Variants of a minibinder against SdpR

The target is the transcriptional repressor SdpR from Bacillus subtilis.

Target sequence: MNNVFKAISDPTRRKILDLLKGGDMTAGDIAEHFNISKPSISHHLNILKQAEVISDHRKGQFIYYSLNTTVLQDSINWMLNFINKGDNDL

Starting binder sequence: SPHVSMGTYVFVLGAIIEAKVNGLRSEGDQKRFARATLRDIFKDDDDPQELRNALEVADELVAAAQ

Predicted structure:
Amino acid sequence: MNNVFKAISDPTRRKILDLLKGGDMTAGDIAEHFNISKPSISHHLNILKQAEVISDHRKGQFIYYSLNTTVLQDSINWMLNFINKGDNDL
Amino acid sequence: SPHVSMGTYVFVLGAIIEAKVNGLRSEGDQKRFARATLRDIFKDDDDPQELRNALEVADELVAAAQ
């Protein structure tokens, strides 16, 4: 079972992924959408980054987070193929 | 189909895959397992409509995979 499943089990992390669909954001930008501290948001972002569903990159003095659209799309496509083709051979 | 966030959609797929990997073969068993998994994950969530939508999407995907 891949780490994506565990990474998105938290409702805050699911909402972070939804926000990032609209474009890259700093941790501060993301934190403004939640009533929690910036260190708490950074903890969530590290979990999502470890699962590779987001990545970070430096732009000037700030770190921006982005969806790993290719990794997410590949994961979704793999899961859909697994479900639809089935393990009927088992 | 009800709308769910991308994160919720990935979790719905994961629950169905978990049911199949655990050897559940029938549509009914897969639906029951996936719904139980989703209810457990969303138990502390303050968005009950997202859970209802997730359950419906799971049922649809299990049925379509038959």
């Amino acid at each position: 079972m891949n780490n994506v499943f565990k990474a998105i089990s938290d409702p805050t992390r699911r909402k972070i992924l939804d926000l990032l669909k609209g474009g890259d954001m700093t941790a501060g930008d993301i934190a403004e959408h939640f009533n929690i501290s910036k260190p708490s948001i950074s903890h969530h972002l590290n979990i999502l980054k470890q699962a590779e569903v987001i990545s970070d990159h430096r732009k000037g003095q700030f770190i921006y987070y982005s969806l790993n659209t290719t990794v997410l799309q590949d994961s979704i496509n793999w899961m859909l193929n697994f479900i639809n083709k089935g393990d009927n051979d088992l | 189909s009800p709308h769910v966030s991308m994160g919720t959609y990935v979790f719905v797929l994961g629950a169905i895959i978990e049911a199949k990997v655990n050897g559940l073969r029938s549509e009914g068993d897969q639906k029951r397992f996936a719904r139980a998994t989703l209810r457990d994950i969303f138990k502390d969530d303050d968005d009950p409509q997202e859970l209802r939508n997730a359950l419906e999407v799971a049922d649809e995907l299990v049925a379509a995979a038959q």

Every structure and change in binding described here is computed, not measured.

Suppose we introduce D46K into the starting binder, our first parent. What happens to binding? It is predicted to stay put. The binder's loop residue Asp46 forms a salt bridge with the target's Lys15, while lysine finds no lasting partner. Reversing the charge costs little, so the bridge seems dispensable. The parent stays.

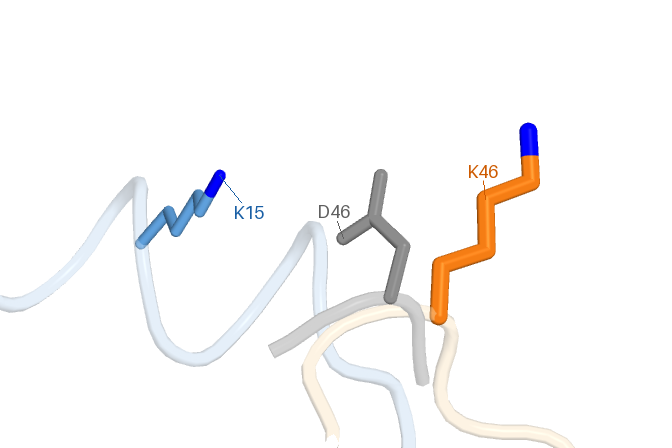
D46K beside target Lys15, with the old side chain gray, the new one orange and the target's residues blue. The close-ups each come from a single predicted structure, whose polar contacts are dashed; the text counts only contacts that most of the models share.

Would I17V tighten or loosen the grip on the target? Tighten it, by prediction. In the binder's first helix, Ile17 rests against target Trp78, Met79, Phe82 and Ile83. Valine, one carbon smaller, keeps all but Trp78 and may fit this hydrophobic patch more comfortably. This mutant becomes the parent.

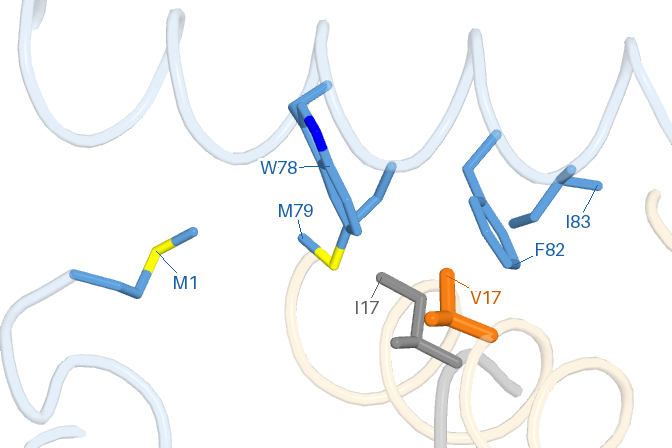
I17V among target Met1, Trp78, Met79, Phe82 and Ile83.

Does V10I leave affinity intact? Yes, predicted affinity is about the same. Val10, in the binder's first helix, touches target Phe5, Ile8 and Ile76. Isoleucine trades Phe5 for Leu72, apparently an even exchange of hydrophobic partners, and we keep valine.

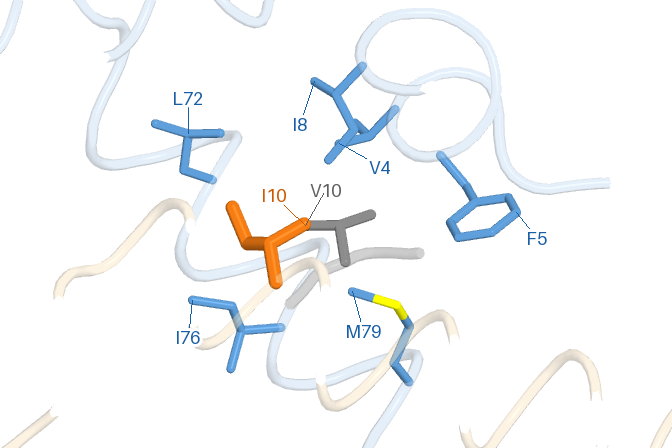
V10I with target Val4, Phe5, Ile8, Leu72, Ile76 and Met79.

Would swapping the parent for the D45Q mutant improve our binder? No, it is a lateral change in computed binding. The binder's loop residue Asp45 makes a salt bridge with target Arg14. Glutamine hydrogen-bonds to that arginine and leans on target Pro11, which may offset the lost charge pairing. The edit is set aside.

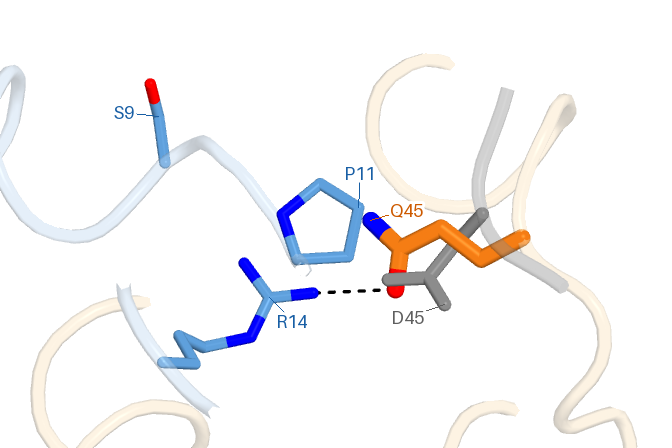
D45Q near target Ser9, Pro11 and Arg14.

Tighter or looser binding after L13F? Far looser, the prediction says. Leu13, in the binder's first helix, nestles among target Ile76, Met79, Leu80 and Ile83. With phenylalanine, the binder cannot be placed reliably. A rigid ring may be too bulky here, and leucine stays.

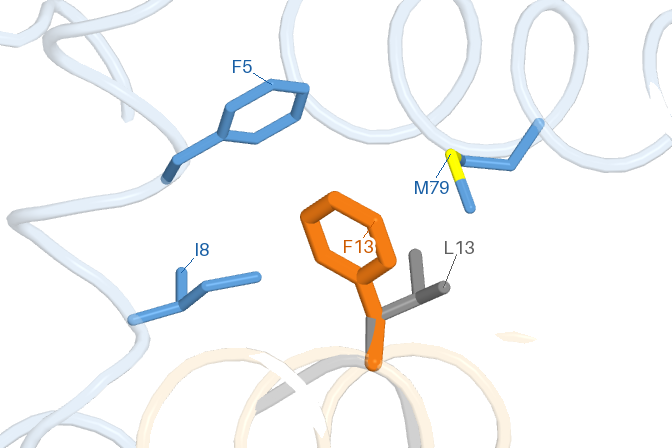
L13F with target Phe5, Ile8 and Met79, the old binder overlaid on the new pose.

Relative to the parent, is the L61I mutant a tighter or a looser binder? Neither; modelled affinity roughly matches. In the binder's third helix, Leu61 only grazes target Ile83, whereas isoleucine settles against it. Other contacts come and go, including the loss of binder Asp45's bridge to target Arg14, so the changes may cancel. The parent stands.

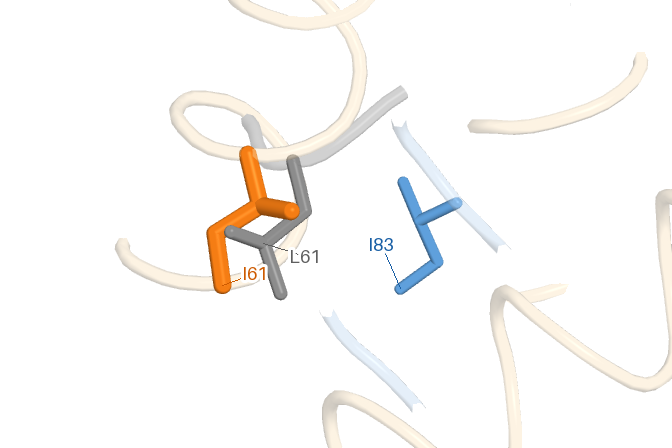
L61I beside target Ile83.

If we introduce S5H, what happens to binding? It is expected to hold steady. The binder's loop residue Ser5 just brushes target Asp18, and histidine makes no consistent contact, although the pose shifts. This position seems to contribute little, and serine remains.

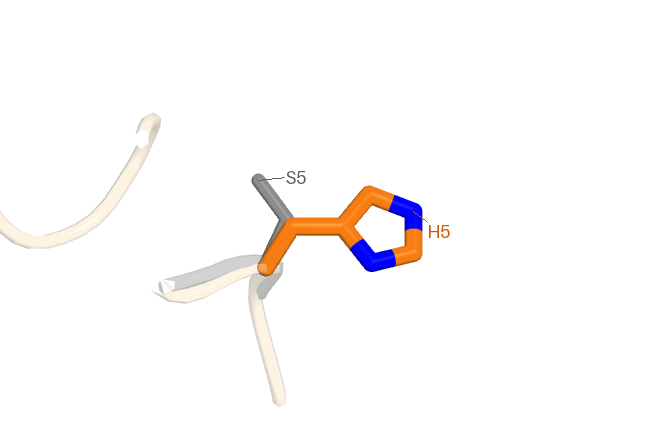
S5H, the old binder overlaid on the new pose, with no target residue near enough to draw.

Would L13M tighten or loosen the grip? Loosen it, according to the prediction. Methionine is hydrophobic too, yet binder Leu13's seat among target Ile76, Met79, Leu80 and Ile83 again gives way to an uncertain pose. Since both a ring and a flexible chain fall short, leucine's branched shape probably matters. We retain it.

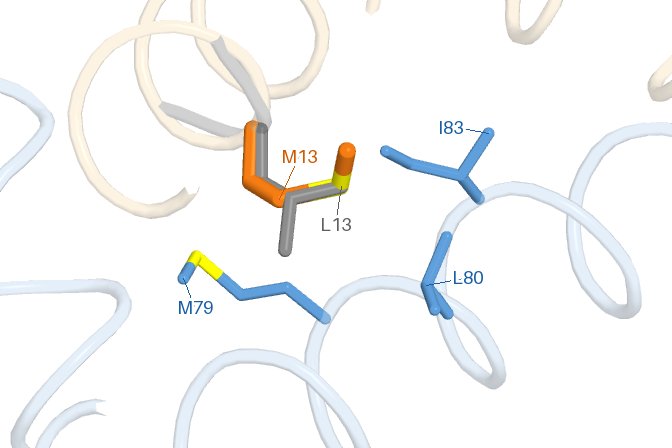
L13M with target Met79, Leu80 and Ile83, the old binder overlaid on the new pose.

Does G7I leave affinity unchanged? No, predicted affinity actually increases. Gly7, early in the binder's first helix, has no side chain and scarcely reaches target Ile8 and Arg14. Isoleucine lies against target Arg14 and Leu17, plausibly filling empty space, and replacing glycine may also steady the helix. This mutant is the new parent.

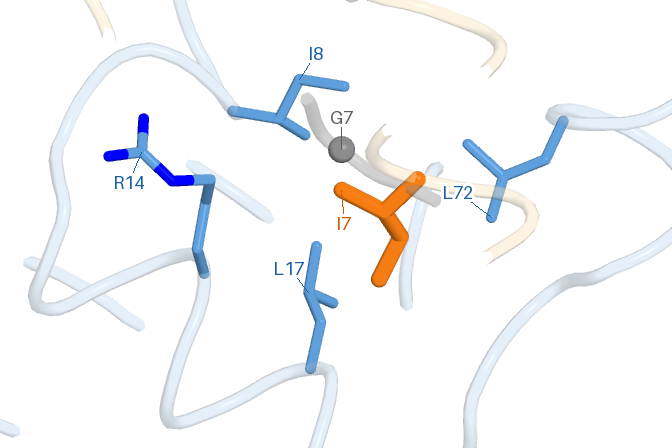
G7I among target Ile8, Arg14, Leu17 and Leu72.

Would trading this parent for the I41D mutant improve binding? No, it is a predicted setback. Ile41, in the binder's second helix, touches target Phe5 and hydrogen-bonds through its backbone to target Arg14. Aspartate instead forms salt bridges with target Arg14 and Lys15, and the pose shifts. The new charge pairs apparently cannot repay the lost packing, so isoleucine stays.

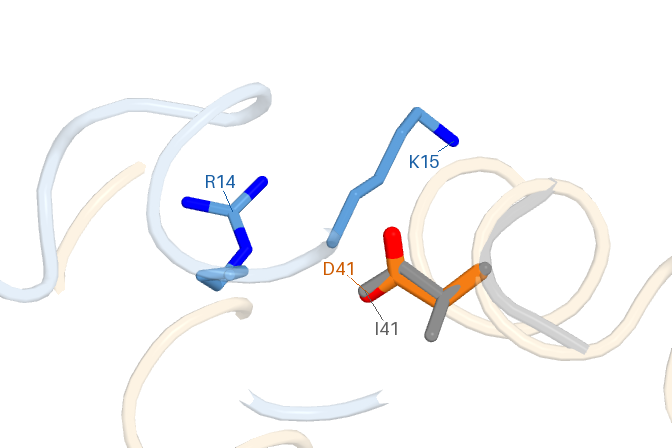
I41D with target Arg14 and Lys15, the old binder overlaid on the new pose.

Tighter or looser after V21Q? Slightly tighter, as modelled. Val21, late in the binder's first helix, contacts target Phe82. The longer glutamine keeps that contact and reaches target Phe5, which binder Val17 now touches too. The extra reach may explain the small gain, and the edit joins the parent.

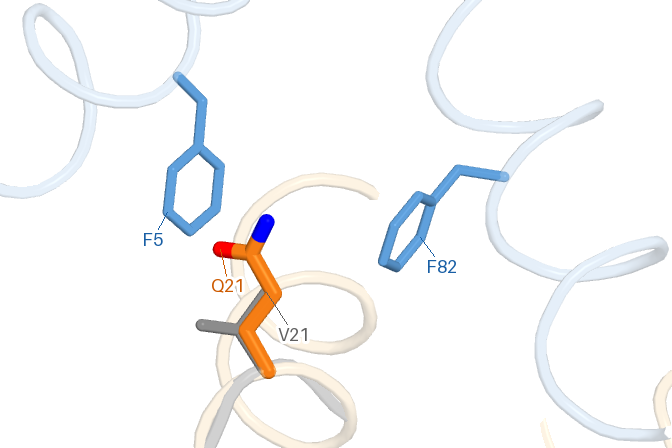
V21Q with target Phe5 and Phe82, the old binder overlaid on the new pose.

Compared with that parent, is the F11A mutant a tighter or a looser binder? Far tighter, by prediction. Phe11, in the binder's first helix, presses on target Arg14 and Leu17, while alanine only skims target Phe5 and Ile8. Meanwhile binder Ile7 gains target Ile8 and Arg14, and binder Ile41 gains target Phe5, though a few other contacts disappear. Perhaps the ring keeps its neighbors from seating well. We carry the edit forward.

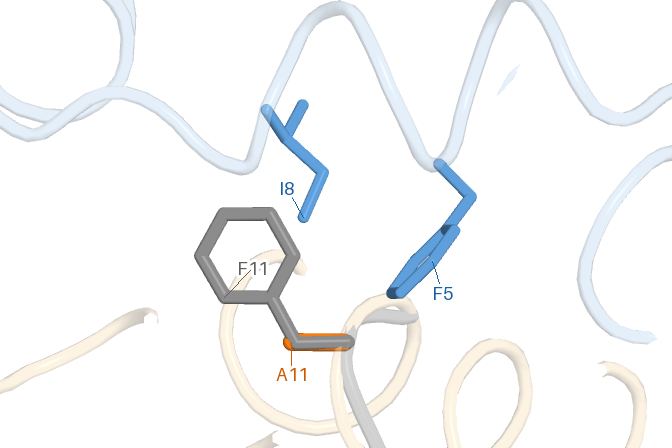
F11A with target Phe5 and Ile8, the old binder overlaid on the new pose.

Suppose we make V10T. What happens to binding? It is predicted to stay about level. Binder Val10 now touches target Ile8 and Ile76; threonine, similar in shape but polar, keeps only Ile8. A new hydrogen bond from binder Gln21 to target Asn2 may help compensate. The parent is unchanged.

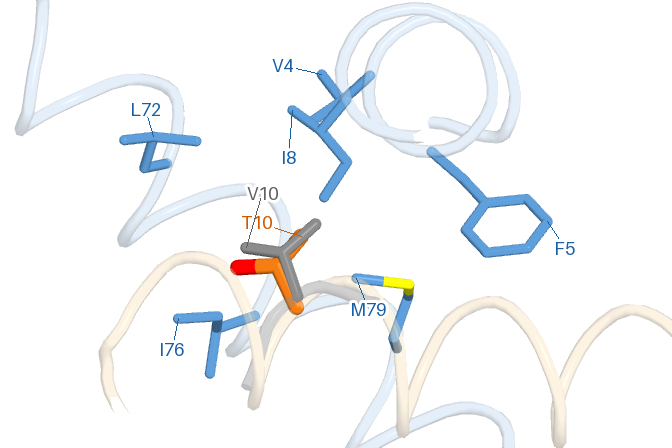
V10T with target Val4, Phe5, Ile8, Leu72, Ile76 and Met79.

Would V10W tighten or loosen the grip? Loosen it greatly, in the computed complex. Tryptophan keeps valine's target partners, Ile8 and Ile76, adds Val4, Val53, Leu72, Ser75 and Met79, and hydrogen-bonds to Ser75. These added contacts do not explain the drop, though the large ring may crowd a site that accepts smaller side chains. Valine stays.

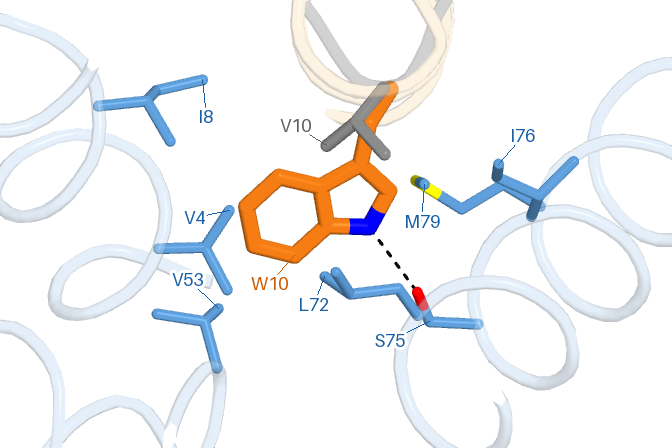
V10W among target Val4, Ile8, Val53, Leu72, Ser75, Ile76 and Met79.

The best design overall is G7I/F11A/I17V/V21Q, which has a confidently modelled interface and is predicted to bind far better than the start.

Final binder sequence: SPHVSMITYVAVLGAIVEAKQNGLRSEGDQKRFARATLRDIFKDDDDPQELRNALEVADELVAAAQ

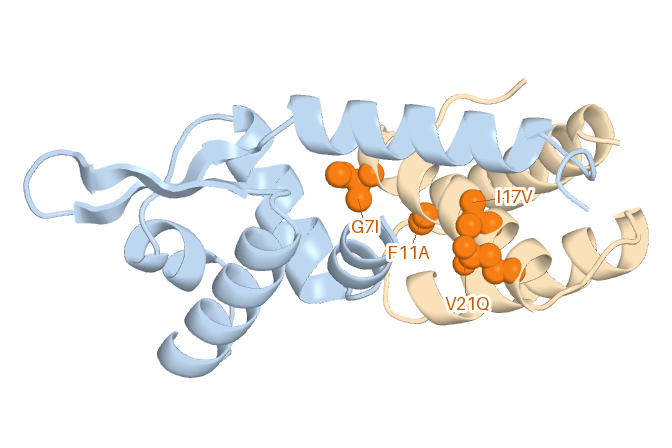
The whole final complex, target pale blue and binder pale orange, with side chains that differ from the start as orange spheres.

So what does SdpR want from a binder? The predictions favor a first helix bearing well-sized aliphatic side chains. Binder Leu13 and Val17 cover the target's patch of Ile76, Met79, Leu80, Phe82 and Ile83, while binder Ile7 reaches target Ile8, Arg14, Leu17 and Leu72. On the same helix, the predictions favor a modest branched residue at position 10, alanine over phenylalanine at 11 and, slightly, glutamine at 21. Beyond it, binder Ile41 meets target Phe5 and Ser9, and either aspartate or glutamine at binder position 45 can engage target Arg14.

The predictions argue against large rings at binder positions 10, 11 and 13, methionine at 13, and exchanging the packing at 41 for salt bridges. On this surface, they favor side chains that fit over those that simply touch more.